The starting design was an antibody Fv directed at a peptidoglycan-binding protein from an unclassified Ruegeria.

Target: MTKRTAAEDKARNEEVGLQLDQPTRQRVEETLTRLGYDAGPSDGVFDDRTRTAIRGFQKEWHFVETGYLDEVTFVRLLAIGIY

Starting Fv: VH: QVQLQQSGPGLVKPSGTLSLTCAVSGASLSNWIMWSWVRQSPGRGLEWIGGILMARFTFYSPSLKSRVTMSVDQPKNQFSLHLTSVTAADTAVYYCARREYNDDYWGQGTLVTVSS VL: DIQLTQSPSSLSVSVGDRVTITCRASQAISFMLAWYQQKPGKAPKLLLYAADKLQSGVPSRFSGSGSGTDFTLTISSLQPEDFATYYCQHGDEYVFFGGGTKVEIK

Folding the sequences together gives this model.
């Protein structure tokens, strides 16, 4: 049984609410990789390496380290990935 | 090839609404990219007005957000700017623009004059 | 809210001169800075992104440096086509431009 904090549950629900399709999830993994995080393969499947990469991004940019794409994490990641 | 073509009136009366449209060919507005409006005036230089990310998320400059809205017409692959309650300070050349990681695309520019 | 302060606001220089333009952010922005060149009547043109990376087709005499708050655009030997106005730009979900630096013939 995996236990999540309230913050993790909230962020996981926000990620579900984004309704990301597979190409969108692939772009997230590609962007994390280009920014220097080990996100695993960019195949649109968010695995443990992807979650660790998201936490690393959140830590570096002073967000709560949930490992899930809440709206603010998702928007920041895409906006920064332009640079 | 991505191309941005602007349209809209170049003259707006004070207290009116400035409205411009950017038609995009060669890329989809629902893709990964922030599609933006930027303006330029002699007094303030370049000023970002706002953007739409993935045709879903809007971001407006804090100084303008009370007067600005942006919208997308996905079937026509167009995005639009609306700026309300205009004054002479809003006279500027308006550009739609988008930035890819290592590329940059701008519309042709539209001079909008706010005059009584 | 982030302010970008460029200096100088203008330069009078000769062909062949080394030109240095600075941009200071009001708070740390890491490498998240771009440089644009603009000629009269034209849209701005991206020169550098991510503080120090050259856009495709930009001559190698252009270079960028810096991170955090202090950034520099350098033109190692100015050419006639380089007389223009230069802007720094920072963005995440919001975008900010510097006030510009006009580089003009002496």
């Amino acid at each position: 049984m995996t236990k999540r904090t309230a913050a993790e549950d909230k962020a996981r629900n926000e990620e579900v609410g984004l309704q990301l399709d597979q190409p969108t999830r692939q772009r997230v993994e590609e962007t994390l990789t280009r920014l220097g995080y080990d996100a695993g393969p960019s195949d649109g499947v968010f695995d443990d390496r992807t979650r660790t990469a998201i936490r690393g991004f959140q830590k570096e940019w002073h967000f709560v380290e949930t490992g899930y794409l809440d709206e603010v994490t998702f928007v920041r990641l895409l906006a920064i990935g332009i640079y | 090839q991505v191309q941005l073509q602007q349209s809209g009136p170049g003259l707006v009366k004070p207290s009116g609404t400035l409205s411009l449209t950017c038609a995009v060919s060669g890329a989809s507005l629902s893709n990964w990219i922030m599609w933006s409006w930027v303006r330029q005036s002699p007094g303030r230089g370049l000023e970002w007005i706002g953007g739409i990310l993935m045709a879903r998320f809007t971001f407006y400059s804090p100084s303008l957000k009370s007067r600005v809205t942006m919208s997308v017409d996905q079937p026509k692959n167009q995005f639009s700017l609306h700026l309300t309650s205009v004054t002479a300070a809003d006279t500027a050349v308006y550009y739609c623009a988008r930035r890819e990681y290592n590329d940059d695309y701008w519309g042709q520019g539209t001079l909008v004059t706010v005059s009584s | 809210d982030i302010q970008l302060t460029q200096s100088p606001s203008s330069l009078s220089v000769s062909v062949g001169d080394r030109v240095t333009i600075t941009c200071r952010a009001s708070q740390a922005i890491s490498f998240m800075l771009a440089w644009y060149q603009q000629k009269p009547g034209k849209a701005p043109k991206l020169l550098l992104y991510a503080a120090d990376k050259l856009q495709s087709g930009v001559p190698s005499r252009f270079s960028g440096s810096g991170s955090g708050t202090d950034f520099t655009l350098t033109i190692s030997s100015l050419q006639p086509e380089d007389f223009a106005t230069y802007y720094c730009q920072h963005g995440d979900e919001y975008v900010f431009f510097g006030g510009g630096t006009k580089v003009e013939i002496k």

All structures and binding outcomes here came from computation, not experiment. Antibody residues carry VH or VL and are numbered sequentially along each chain; unprefixed residues belong to the target.

The Fv sat mainly on the target's last helix. VH Trp32 lay against Arg27 and Leu78, while CDR-H2 covered Glu71, Phe74, Val75 and Leu78. CDR-H3 and VL Met32 surrounded the terminal Tyr83, and VL Asp92 and VL Glu93 formed salt bridges with Arg76.

## Mutant 1

VH Tyr101Phe with VL Gly91Pro lowered predicted affinity. VH Tyr101, in CDR-H3, had rested against Arg34 and Tyr83, and VL Gly91, in CDR-L3, had grazed Tyr83. The mutant had no reliable pose, so neither the missing hydroxyl nor the stiffer backbone could be blamed.

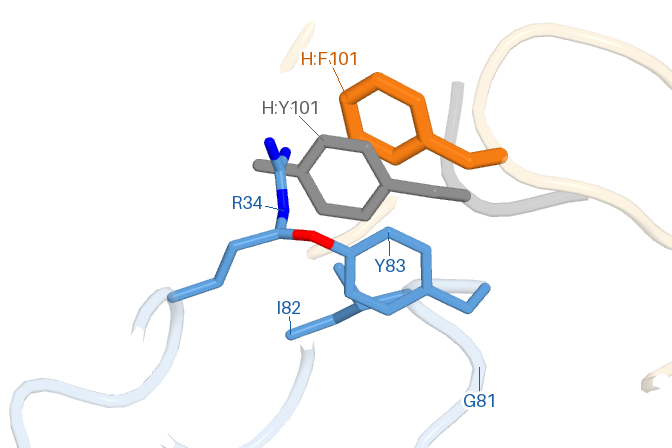
VH Tyr101Phe near Arg34 and Tyr83, with the old side chain gray, the new one orange and target residues blue. Only one of the repeated predictions is pictured each time, with dashes for its possible hydrogen bonds; the text follows the consensus of the predictions, so the two can differ.

## Mutant 2

Carrying VH Tyr101Arg and VL Met32Leu, the Fv was predicted to bind more readily, and it became the baseline. VH Arg101 kept the tyrosine's contacts and added a backbone hydrogen bond with Ile82, perhaps offsetting repulsion from Arg27 and Arg34. VL Leu32, in CDR-L1, retained Ile80 but released Tyr83.

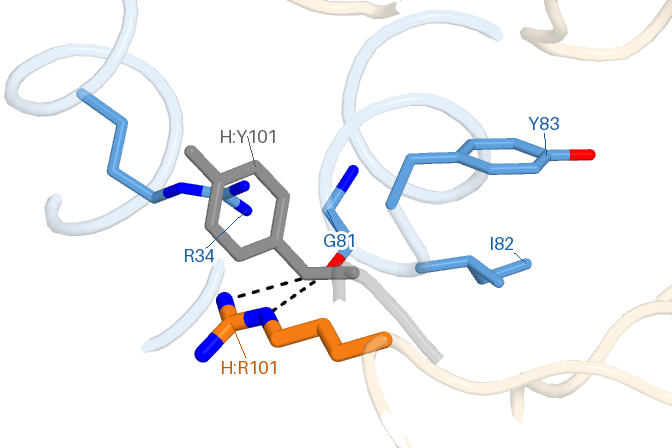
VH Tyr101Arg beside Arg34, Ile82 and Tyr83.

## Mutant 3

Incorporating VH Arg101Asp sharply reduced predicted affinity. An acid might have seemed suited to Arg27 and Arg34, but no dependable pose emerged. Aspartate may have been too short and polar to lie along Tyr83 as arginine had.

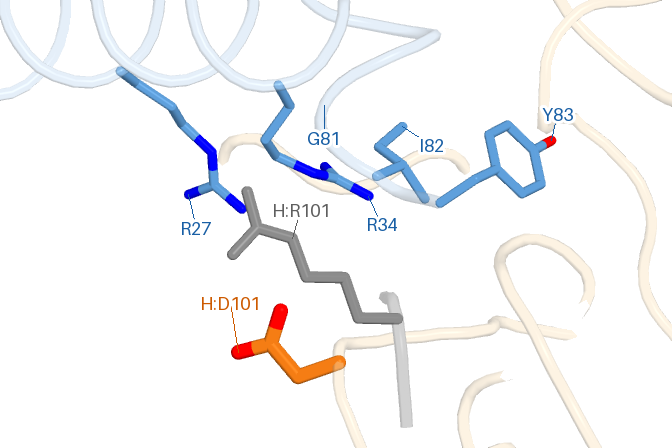
VH Arg101Asp, laid onto the baseline pose, near Arg27, Arg34 and Tyr83.

## Mutant 4

The VH Glu100Asp form outperformed the baseline in the model and replaced it. This CDR-H3 glutamate had only brushed Arg27 and Ile82, whereas aspartate formed a salt bridge with Arg27, suggesting that the shorter chain placed the charge better. VH Met34 and VH Arg99 also settled against Ile82.

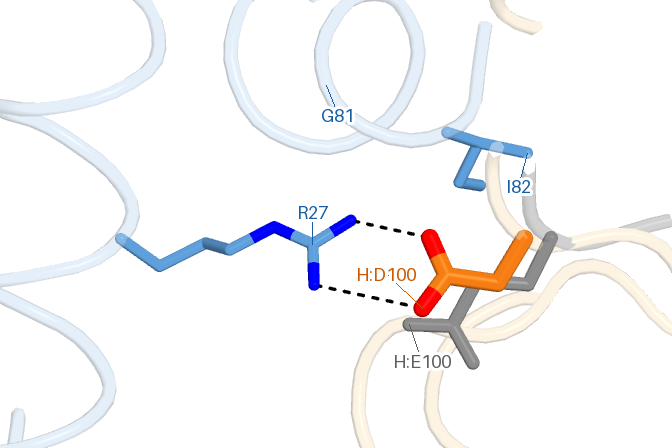
VH Glu100Asp with Arg27 and Ile82.

## Mutant 5

The substitutions VH Arg99Asn, VH Asp100Arg and VL Leu32Ala greatly reduced computed affinity. The Arg27 salt bridge gave way to like charges in close proximity, VH Asn99 scarcely reached Ile82 and Tyr83, and VL Ala32 lost Ile80. Any of these could have contributed.

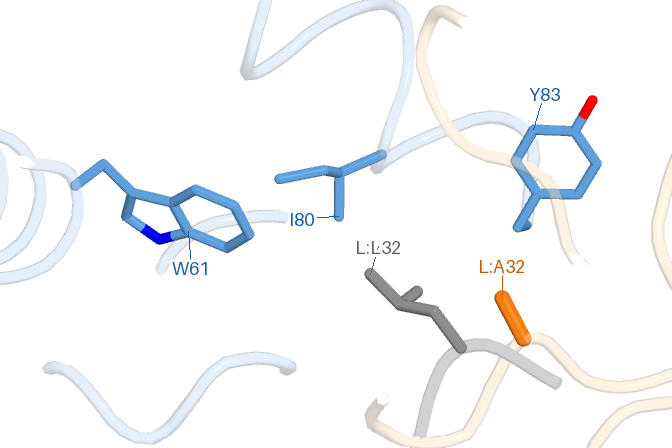
VL Leu32Ala near Trp61, Ile80 and Tyr83.

## Mutant 6

Per the model, VH Ile33Ala, VL Ser30Lys and VL Gly91Tyr together boosted affinity, and all were carried forward. Where glycine had offered almost nothing, VL Tyr91 lay against Ala79, Ile82 and Tyr83 and made a backbone hydrogen bond to Tyr83. VL Lys30, unlike the serine, reached the target, pairing with Glu60 and leaning on Trp61. VH residue 33 remained marginal. The wider light-chain footprint plausibly explained the gain.

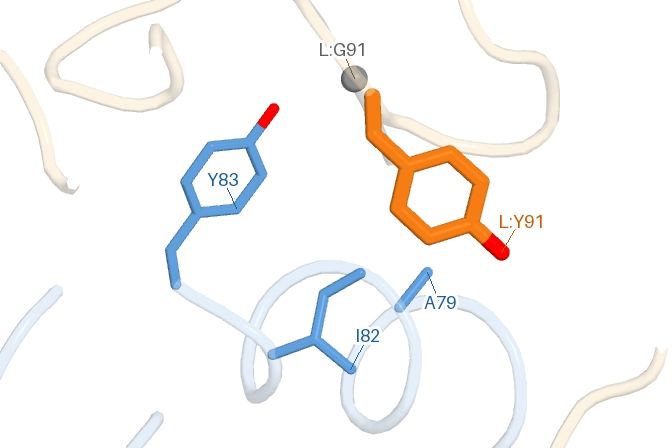
VL Gly91Tyr with Ala79, Ile82 and Tyr83.

## Mutant 7

VH Leu53Glu with VH Arg101Leu left predicted affinity about unchanged, and the baseline stood. VH Glu53, in CDR-H2, kept Leu78 and added Ala79. VH Leu101 shed both the repulsion and a salt bridge that arginine had by then formed with Glu30. It preserved the Ile82 backbone bond and Tyr83 contact, which may have mattered more than charge.

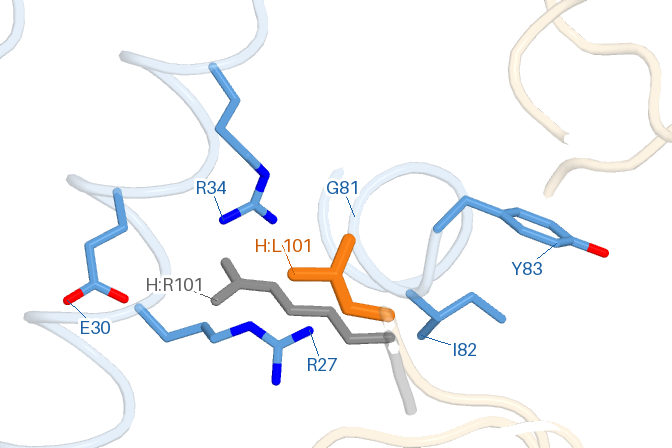
VH Arg101Leu among Arg27, Glu30, Arg34, Ile82 and Tyr83.

## Mutant 8

With VH Asn31Gly, VH Phe59Val and VL Asp92Thr, the Fv was expected to bind much as before. VH residue 31 made no lasting contact in either form, and VH Val59 fell short of Val75. VL Thr92 exchanged the Arg76 salt bridge for contact with Trp61, possibly a compensation.

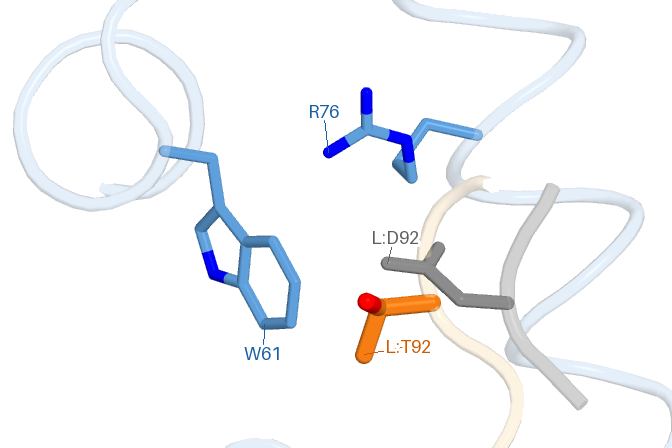
VL Asp92Thr with Trp61 and Arg76.

## Mutant 9

Introducing VH Trp32Asp, VH Arg99Phe and VL Phe31Tyr scarcely altered predicted affinity. The CDR-H1 tryptophan had spanned Thr24, Arg27, Val28, Leu77, Leu78 and Gly81; aspartate kept Leu78 and Arg27, forming a salt bridge with the latter. VH Phe99 pressed more fully against Ile82 and Tyr83, while VL residue 31 stayed on Arg34 and Leu35. Gains may have masked losses.

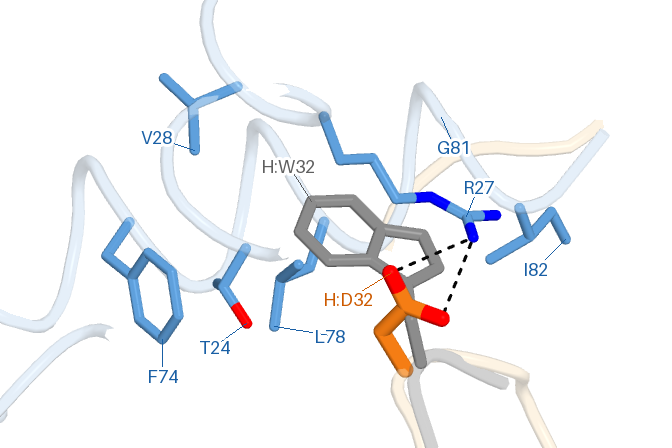
VH Trp32Asp near Thr24, Arg27, Val28 and Leu78.

## Mutant 10

The form bearing VH Met34Leu and VL Asp92Glu surpassed the baseline in predicted binding and took its place. VH residue 34 still only skimmed Ile82, and VL Glu92 kept the salt bridge with Arg76. These contacts did not explain the improvement.

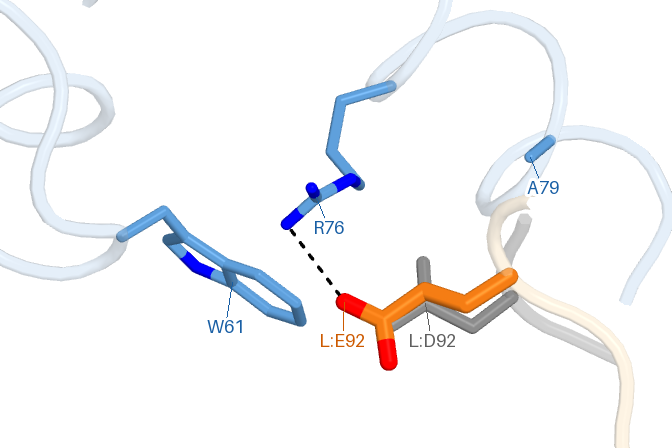
VL Asp92Glu near Trp61, Arg76 and Ala79.

## Mutant 11

The combination of VH Trp32Leu, VH Asn102Asp and VL Glu92Thr was roughly neutral for computed affinity. VH Leu32 covered only Arg27, Leu78 and Ile82, and VH residue 102 stayed clear of the target. VL Thr92 again traded Arg76 for Trp61. New contacts from VH Leu34 and VH Leu53 may have offset the losses.

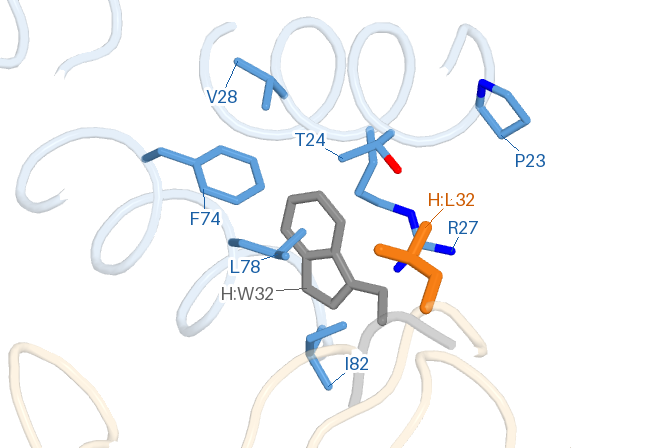
VH Trp32Leu with Arg27, Leu78 and Ile82.

## Mutant 12

Per the model, VH Trp32Leu alone lowered affinity. Leucine held Arg27 and Leu78 but lost the rest of the indole's footprint and its hydrogen bond to the Leu78 backbone. VH Phe57 also slipped off Leu78. The accompanying edits in the previous mutant had apparently concealed this cost.

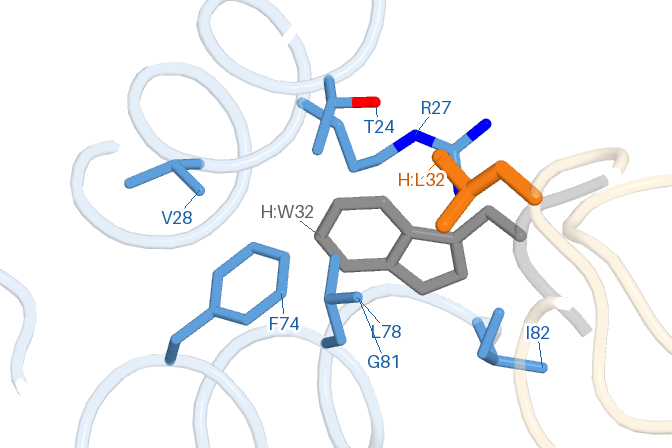
VH Trp32Leu near Thr24, Arg27, Val28, Leu78 and Gly81.

## Mutant 13

VH Leu34Gly, VH Arg56Phe and VL Phe31Gly kept predicted affinity about level. VH residue 34 remained marginal, the hydrogen bond from VH Arg56 to the Leu18 backbone disappeared, and VL Gly31 could not reach Leu35. Those contacts seemed expendable here, perhaps because others formed, including a hydrogen bond from VL Tyr36 to Tyr83.

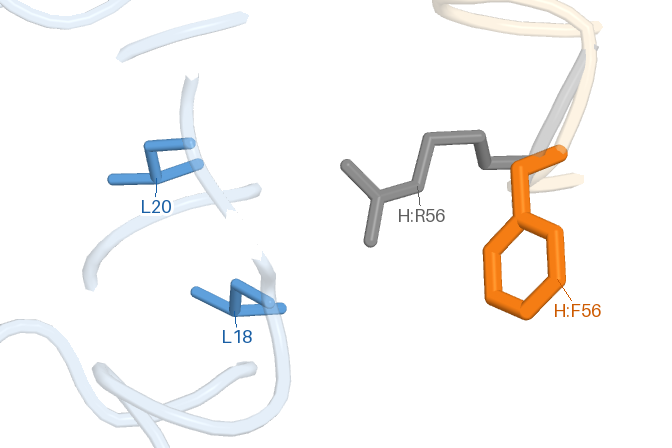
VH Arg56Phe near Leu18 and Leu20.

## Mutant 14

Given VH Trp32Leu and VH Met54Leu, the Fv was predicted to bind less readily. VH Leu54, in CDR-H2, added Phe74 to its Leu78 contact. That apparently could not make up for VH Leu32, which lacked the tryptophan's hydrogen bond and missed Val28, Leu77 and Gly81.

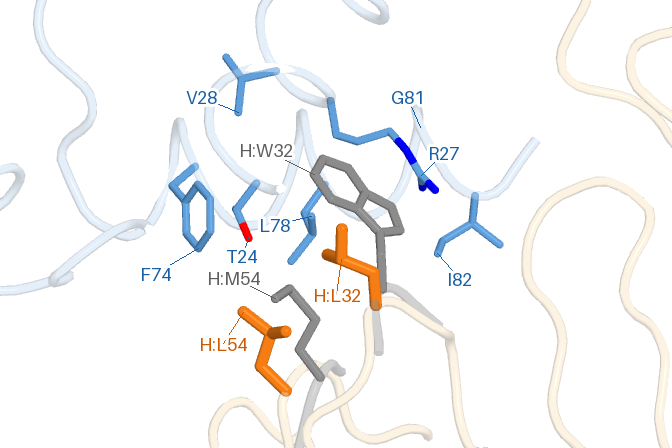
VH Trp32Leu and VH Met54Leu around Arg27, Phe74 and Leu78.

## Mutant 15

Incorporating VH Asp100Glu and VL Glu92Gly cut predicted affinity steeply. VH Glu100 still paired with Arg27, although glutamate had been the poorer choice earlier. VL Gly92 gave up Arg76 without gaining Trp61 as threonine had, and VL Leu32 lost its hold on Tyr83. The two edits' effects could not be separated.

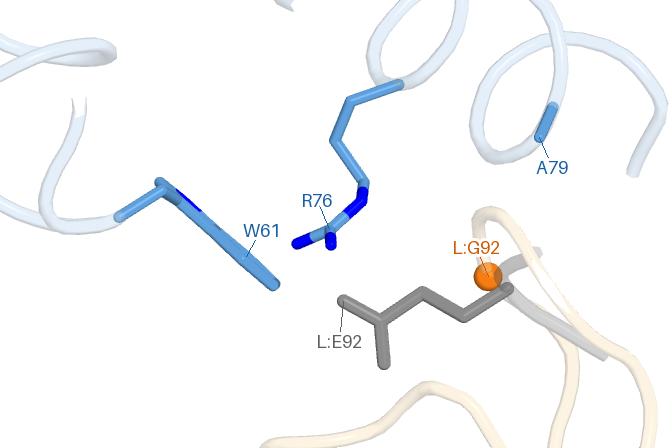
VL Glu92Gly near Trp61, Arg76 and Ala79.

## Mutant 16

The form with VH Trp32Ala and VH Arg101Tyr fell far below the baseline in modelled binding. VH Ala32 retained only Leu78, and VH Phe57 lost Phe74 and Leu78. VH Tyr101 kept the Ile82 backbone bond but turned from Tyr83 toward Arg27. Both changes probably left less nonpolar surface buried.

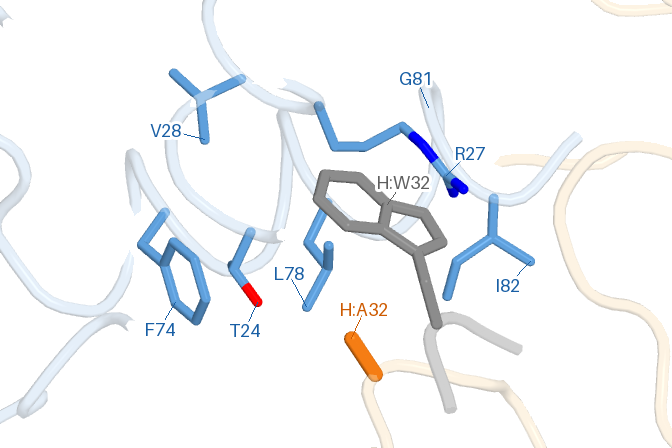
VH Trp32Ala near Arg27, Val28 and Leu78.

## Mutant 17

The lone substitution VH Trp32Asp greatly reduced predicted affinity. Aspartate formed a salt bridge with Arg27 but abandoned the tryptophan's other partners, so an ion pair appeared a poor exchange for broad packing. Its earlier tolerance had presumably depended on the accompanying edits or that earlier baseline.

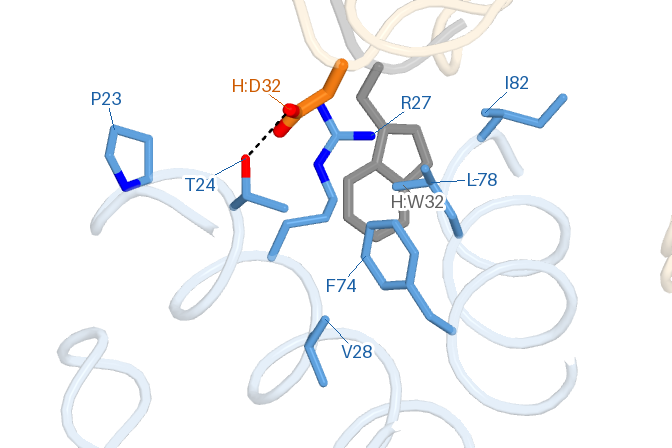
VH Trp32Asp with Arg27, Val28 and Leu78.

## Mutant 18

Per the model, VH Arg56Ile with VL Leu32Phe lowered affinity. VH Ile56 lost the Leu18 hydrogen bond. VL Phe32 touched Ile80 and Tyr83 but gave up Trp61 and the backbone hydrogen bond to Tyr83. Both bonds had been lost without penalty in mutant 13, so the cause remained uncertain.

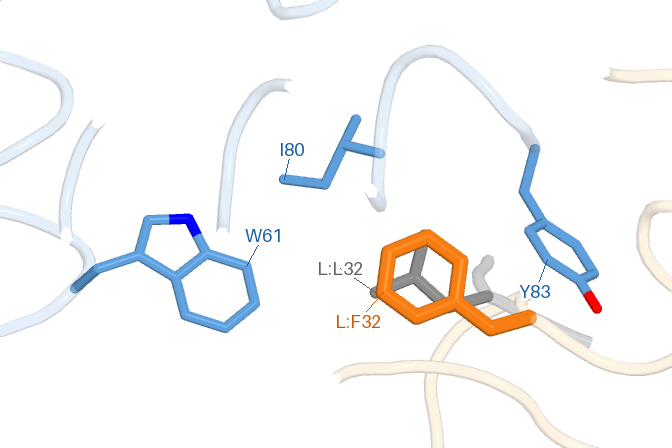
VL Leu32Phe among Trp61, Ile80 and Tyr83.

## The resulting design

Mutant 10 was the best overall, with a confidently modelled interface and far better predicted binding than the start. It carried VH Ile33Ala, VH Met34Leu, VH Glu100Asp and VH Tyr101Arg, together with VL Ser30Lys, VL Met32Leu, VL Gly91Tyr and VL Asp92Glu.

Final Fv: VH: QVQLQQSGPGLVKPSGTLSLTCAVSGASLSNWALWSWVRQSPGRGLEWIGGILMARFTFYSPSLKSRVTMSVDQPKNQFSLHLTSVTAADTAVYYCARRDRNDDYWGQGTLVTVSS VL: DIQLTQSPSSLSVSVGDRVTITCRASQAIKFLLAWYQQKPGKAPKLLLYAADKLQSGVPSRFSGSGSGTDFTLTISSLQPEDFATYYCQHYEEYVFFGGGTKVEIK

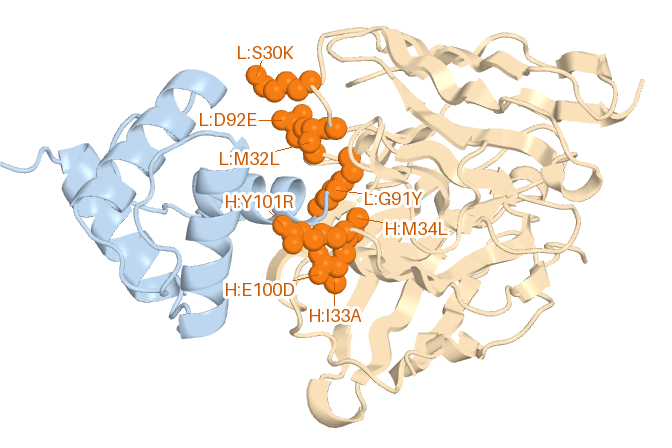
The final complex, with the target pale blue, the Fv pale orange and side chains that differ from the start as orange spheres.

The predictions favored tryptophan at VH 32, spanning the surface between Arg27 and Leu78, with hydrophobic CDR-H2 residues alongside. They favored a short acid at VH 100 for Arg27, and a long or nonpolar side chain at VH 101, arginine or possibly leucine, against Tyr83. On the light chain, the preferred residues, each introduced alongside other edits, were VL Tyr91 and VL Leu32 around Tyr83, VL Lys30 for Glu60 and VL Glu92 for Arg76.

The clearest changes to avoid were shrinking VH Trp32 and placing aspartate at VH 101; arginine at VH 100 and glycine at VL 92 were also suspect. In these models, complementary charge helped when it added to the packing around Leu78 and Tyr83, but was an unreliable replacement for it.